# Point mutations in a helical minibinder against a HigA family antidote protein

The starting design was a 68-residue minibinder with two helices joined by a glycine-rich linker, and it could not be placed on its target with any certainty. That target was the HigA family addiction module antidote protein from endosymbiont GvMRE of Glomus versiforme.

Target sequence: MKTTNKQEKFVVKPIHPGTILREEILIPRDISPQELADALQVSKEQIKWVCEERADITPDLAARLAFYFGSSVELWLNLQLSYEEELAKAKMETIKKQITPYKAKPESLKHAPTR

Starting binder sequence: SLDAFERQLNRILENMRRDIRRVRRELRRNGGGGDSEELRRYLRRLIEDLYFFEDIVERIIRRRRRQQ

In silico complex, binder last:
């Protein structure tokens, strides 16, 4: 509850799936981004940008990672979704100032009989 | 920040555990029909993913504390 208000400079950066790929899979296995790109048959740029936390894991990349490393596709997609959820939550206070929630309209046709 | 980082990792784990519980409930409701086999394969994959990610989280936490 009071995790953020005591240190105004405190900024929580959501965990990008590239952090997991780079730090917990590639480095421990001594796999370079180039070696991974070759193995997955994708561009080296795509792997480097994901590892640098500058690009998303796309569905295609998630499938290739899952097959190559023996995980599910869902693992990679859920890591990406978790990251996106945290980004969305961080934007919510700003969005609340910009738009108003939808208000349902009365159902006027419910009282109109067919001819 | 260390507290917030570990909290996010644990939230990911809890989300995975929640998904597993949801699929188990759905399997109990279906009573072993043909769709249940696909759902059982999906459940096994979710559990394997949880095991895989739990190991990752433990290594991350252990490594960070050693650097202290």
């Amino acid at each position: 509850m009071k995790t953020t208000n005591k240190q105004e400079k405190f900024v929580v950066k959501p965990i990008h799936p590239g952090t997991i790929l780079r730090e917990e899979i590639l480095i421990p296995r001594d796999i370079s981004p180039q070696e991974l790109a070759d193995a997955l048959q994708v561009s080296k740029e795509q792997i480097k940008w994901v590892c640098e936390e500058r690009a998303d894991i796309t569905p295609d990349l998630a499938a290739r990672l899952a097959f190559y490393f023996g995980s599910s596709v869902e693992l990679w997609l859920n890591l990406q979704l978790s990251y996106e959820e945290e980004l969305a939550k961080a934007k919510m206070e700003t969005i609340k100032k910009q738009i108003t929630p939808y208000k349902a309209k009365p159902e006027s046709l419910k009282h109109a009989p067919t001819r | 920040s260390l507290d917030a980082f570990e909290r996010q990792l644990n939230r990911i784990l809890e989300n995975m555990r929640r998904d597993i519980r949801r699929v188990r409930r759905e399997l109990r409701r279906n009573g072993g029909g043909g769709d249940s086999e696909e759902l059982r394969r999906y459940l096994r994959r979710l559990i394997e993913d949880l095991y895989f990610f739990e190991d990752i989280v433990e290594r991350i936490i252990r490594r960070r504390r050693r650097q202290q």

All structures and all shifts in binding were computed, and none was checked by experiment. Each mutant was made from the current lead, meaning the best design up to that point, and compared with it. Mutations always refer to the binder.

## Side chains along the two helices

R63->E, near the end of helix 2, left predicted binding about the same. The mutation reversed a charge in an arginine-rich stretch, but the binder lacked a reliable placement with either residue, and the starting design remained the current lead.

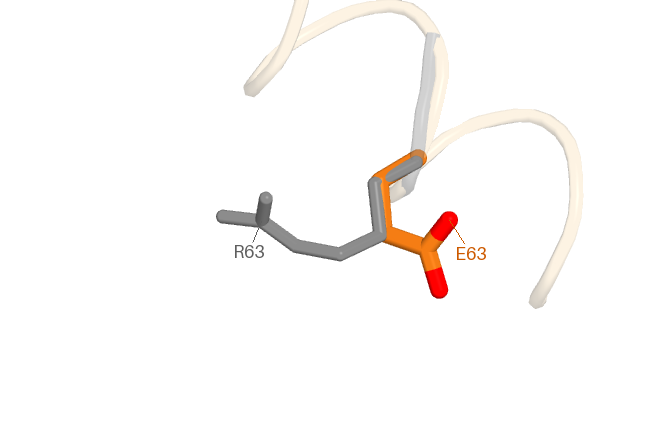
R63->E, with the old binder laid onto the new pose, the old side chain gray and the new one orange; target residues, blue in close-ups, are too distant to be drawn here. Each close-up shows one of several predicted models, with close polar atoms joined by dashes; some don't hold up in repeat predictions, and the text doesn't count them.

R11->Q, in helix 1, scored level with the current lead and was not kept. Glutamine removed the positive charge while staying polar, and the binding mode remained uncertain.

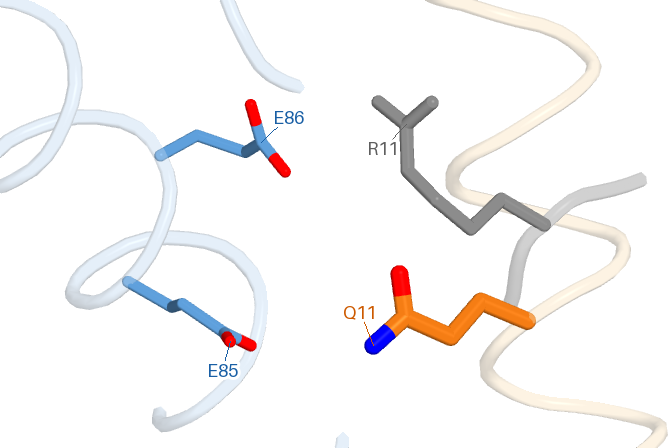
R11->Q with target residues E85 and E86.

R11->Y also made little difference to predicted affinity. An aromatic ring offered a broader surface for packing, yet no dependable pose emerged, and the mutation was dropped.

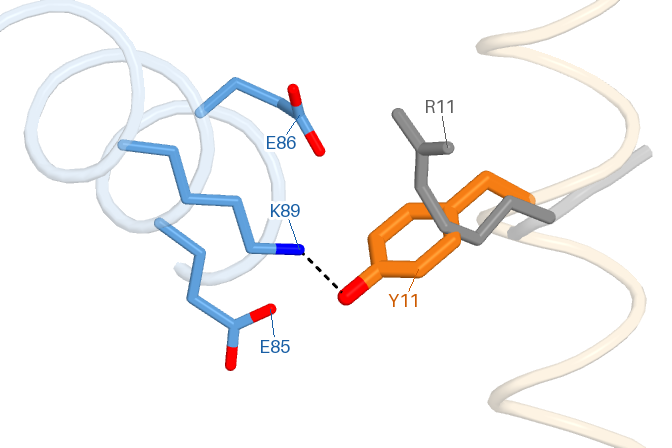
R11->Y with target residues E85, E86 and K89.

The R11->A mutant was predicted to bind about as well as the current lead, which was retained. The pose stayed unresolved, but the tolerance of a simple methyl group suggested that the long arginine contributed little in this background.

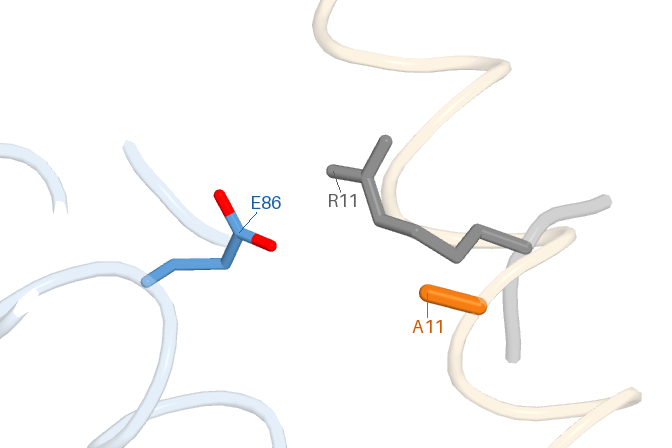
R11->A with target residue E86.

With R11->S, predicted binding was essentially unchanged. A small hydroxyl-bearing side chain did no more than alanine to settle the binder on the target, and arginine stayed.

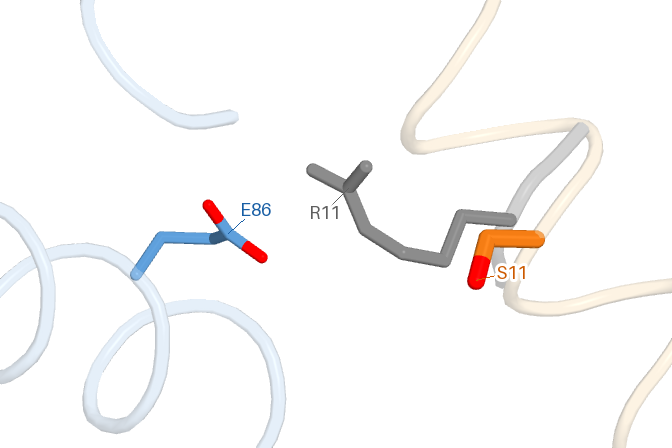
R11->S with target residue E86.

D49->L, in helix 2, scored below the current lead and was discarded. It replaced a short acidic side chain with a hydrophobic one of similar shape. Neither design had a trustworthy pose, so contacts could not explain the decline.

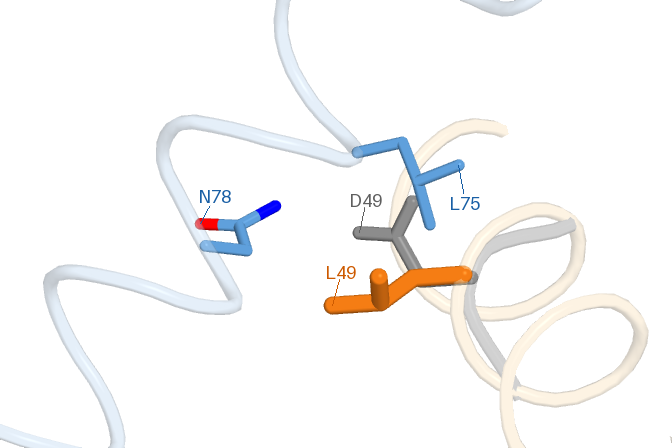
D49->L with target residues L75 and N78, the old binder laid onto the new pose.

Predicted affinity was also lower for D49->Q, and aspartate was retained. The placement was again uncertain. Since glutamine can form hydrogen bonds, polarity alone seemed insufficient, and the charge or compact geometry of the aspartate carboxylate may have mattered.

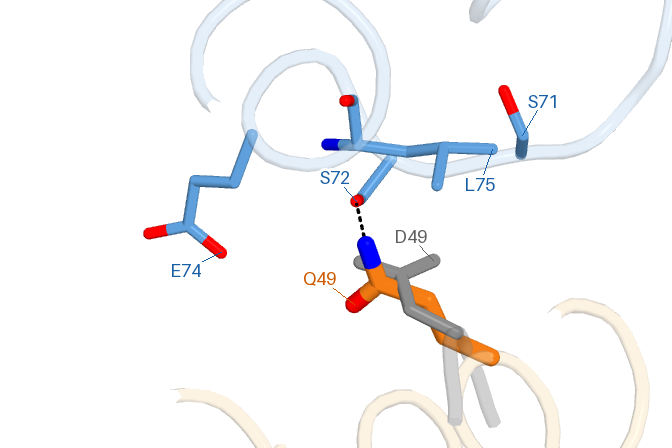
D49->Q with target residues S71, S72, E74 and L75.

R11->W scored on a par with the current lead and was not adopted. Even the largest aromatic side chain left the pose undefined, so position 11 appeared indifferent to both size and polarity at this stage.

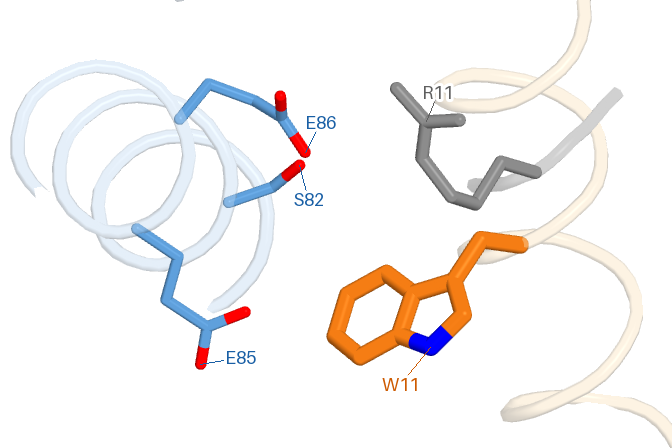
R11->W with target residues S82, E85 and E86.

N10->A had no appreciable effect on predicted binding and was set aside. Alanine generally favors a helix more than asparagine does, but any such benefit to helix 1 did not yield a well-defined complex.

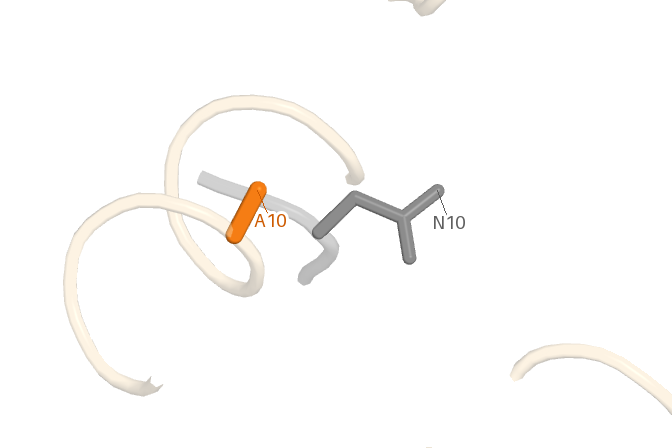
N10->A, with no target residue near enough to be drawn.

For L9->F, predicted affinity stayed close to that of the current lead. Enlarging this hydrophobic residue in helix 1 left the binder's position in doubt, and leucine was kept.

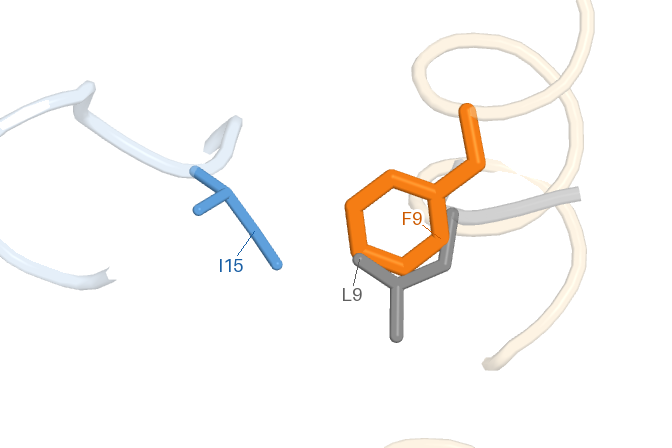
L9->F with target residue I15.

## The middle of helix 2

R45->S scored about the same as the current lead, which was still the starting design. Exchanging a long cation for a small neutral residue gave no reliable contacts to interpret, and the mutation was not carried forward.

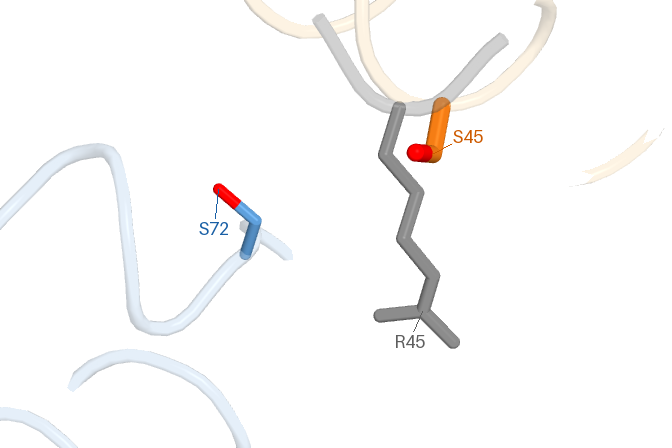
R45->S with target residue S72.

Predicted binding was far stronger with F52->W, and this mutant became the current lead. The previously unplaced binder now adopted a well-defined pose, with W52 resting against target residues E24, I25 and L75. The indole thus bridged two helical segments that lie far apart in the target's sequence. Its larger surface probably covered this mostly hydrophobic patch more fully than phenylalanine could, giving the binder an anchor.

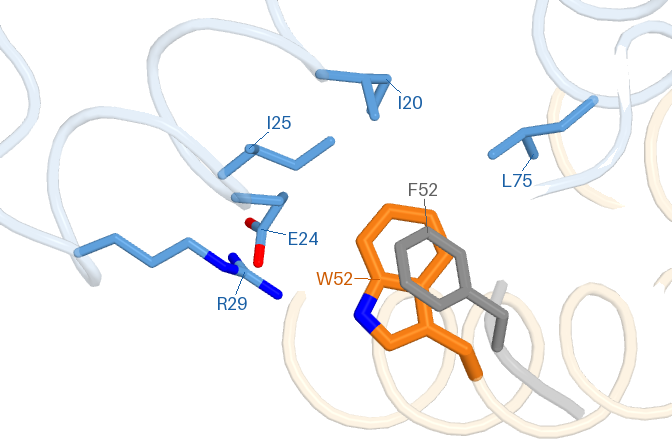
F52->W with target residues I20, E24, I25, R29 and L75.

## Helix 1 opposite target residues I15 and S82

The Q8->F mutant was predicted to bind worse than the current lead and was rejected. Q8 had lain against target P14, I15 and E86, forming hydrogen bonds to the I15 backbone and to S82. Phenylalanine kept that packing and extended it to target S82 and Y83, while binder R45 gained contact with target S72. The ring could not replace the hydrogen bonds, however, and their loss apparently outweighed the added packing.

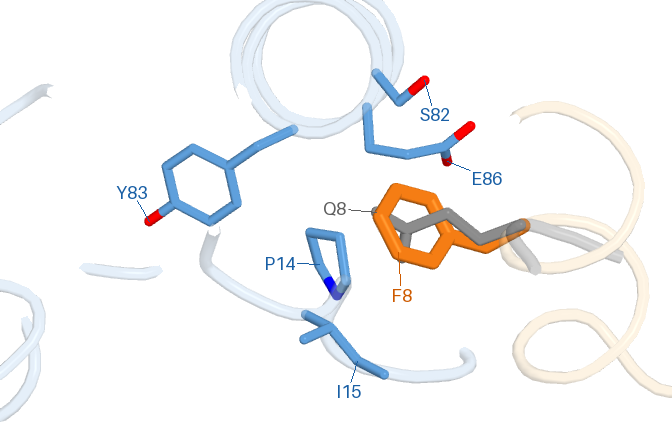
Q8->F with target residues P14, I15, S82, Y83 and E86.

Q8->K scored far below the current lead, so glutamine stayed. Where Q8 had made defined packing contacts and hydrogen bonds, the mutant could no longer be positioned reliably at all. Lysine might have seemed a partner for target E86, but both substitutions suggested that this site needed an amide, which can donate and accept hydrogen bonds.

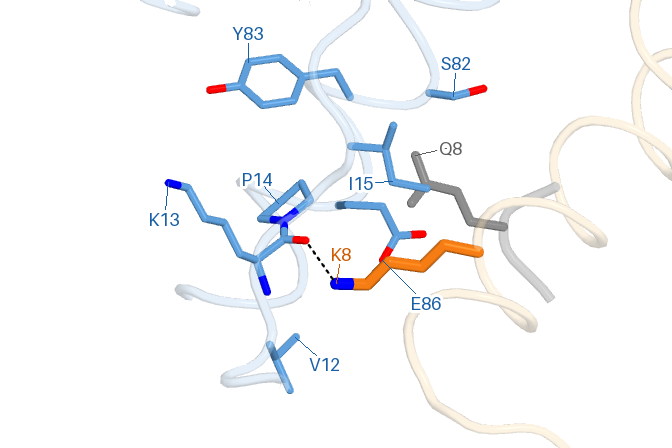
Q8->K with target residues V12, K13, P14, I15, S82, Y83 and E86.

## The target's loops and the helix carrying L75

Predicted affinity was higher with R45->K, which joined W52 in the current lead. Arginine had packed against target S71, whereas lysine only grazed the loop formed by G70, S71 and S72. These light contacts did not explain the gain. One possibility was that lysine kept the positive charge while fitting beside the loop more easily than the broad guanidinium group.

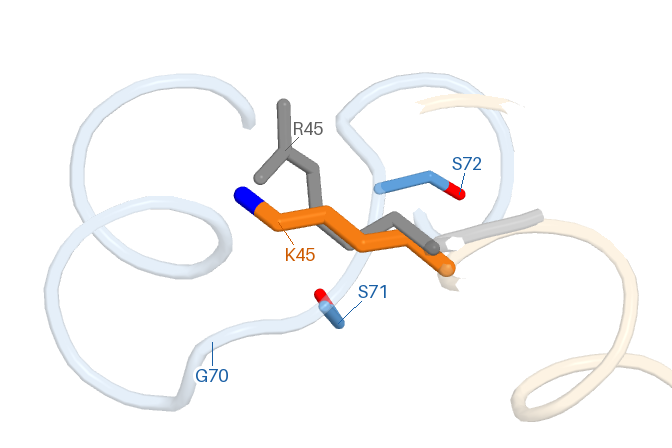
R45->K with target residues G70, S71 and S72.

F5->V, near the start of helix 1, scored above the current lead and was carried forward. Phenylalanine had contacted target V12 and I15, and valine retained only I15. Elsewhere, binder I60 came into contact with I15, and Q8 lost its hydrogen bond to target S82. The smaller side chain may have let both helices close around I15. The result also suggested that the S82 hydrogen bond was dispensable.

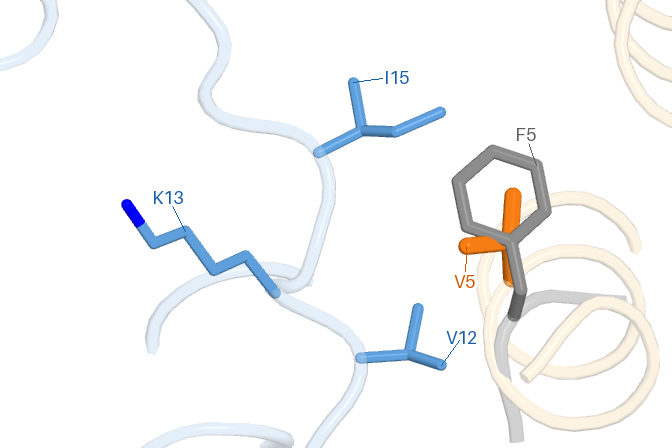
F5->V with target residues V12, K13 and I15.

M16->L left predicted binding much as it was, and the current lead did not change. Methionine had only brushed target L75 and N78, while leucine sat more firmly on L75. Binder I12 also gained contact with target N78, as did binder L46 with target S72. The extra packing brought no clear computed benefit.

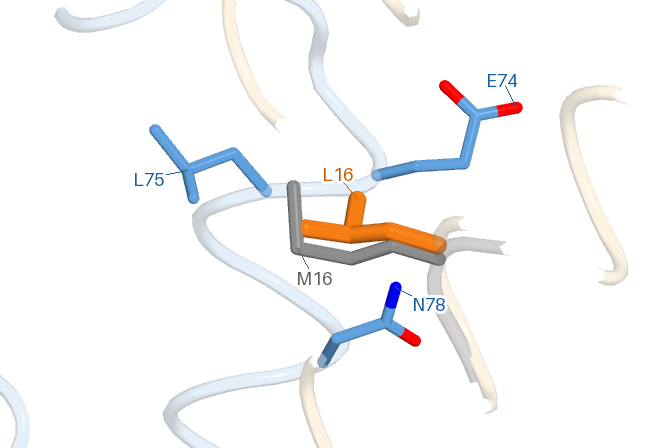
M16->L with target residues E74, L75 and N78.

## The interface as a whole

The best design overall was F5->V + R45->K + F52->W. It was predicted to bind far better than the starting design, and its interface was modelled with confidence.

Final binder sequence: SLDAVERQLNRILENMRRDIRRVRRELRRNGGGGDSEELRRYLRKLIEDLYWFEDIVERIIRRRRRQQ

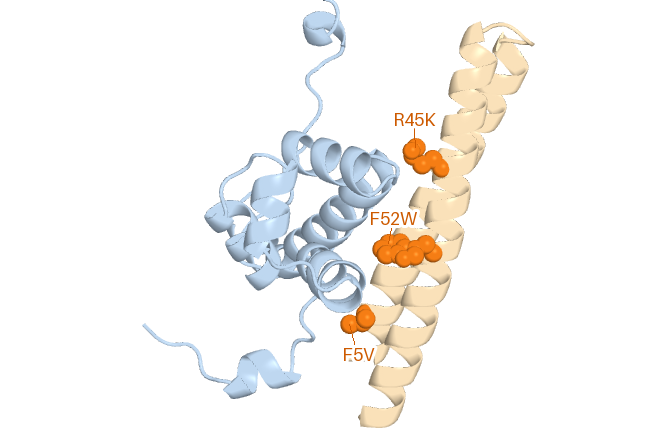
The whole final complex, with the target pale blue, the binder pale orange and the side chains that differ from the start shown as orange spheres.

Above all, the predictions favored tryptophan at binder position 52, which in the final model lay on target I20, I25 and L75. Binder F53 extended this hydrophobic contact to target I20 and L79, and binder I12 met L79 and S82. A second cluster, formed by binder V5, L9 and I60, surrounded target I15, with compact valine preferred to phenylalanine at position 5.

The predictions also favored particular polar side chains opposite the target's loops. Binder Q8 hydrogen-bonded to the backbone of target I15. Binder D49 bonded to the backbone and side chain of target S72, which may explain why its replacements fared worse, although they were tried before a pose was established. At position 45, lysine was preferred to arginine and ended up against target S71 and S72.

Around these sites, binder R11, R22 and R59 formed salt bridges with target E85, E74 and E24, respectively, while binder D19 hydrogen-bonded to target N78 and binder Y42 to target E74. Their individual value remained unknown: only R11, which also lay near the like-charged target K89, was varied, and only in the starting design.

In sum, the predictions favored a large aromatic anchor at 52, a small hydrophobic residue at 5, an amide at 8, a short carboxylate at 49 and lysine at 45. The changes to avoid were those that traded the backbone-binding side chains at 8 and 49 for hydrophobic bulk or for a longer side chain of different charge.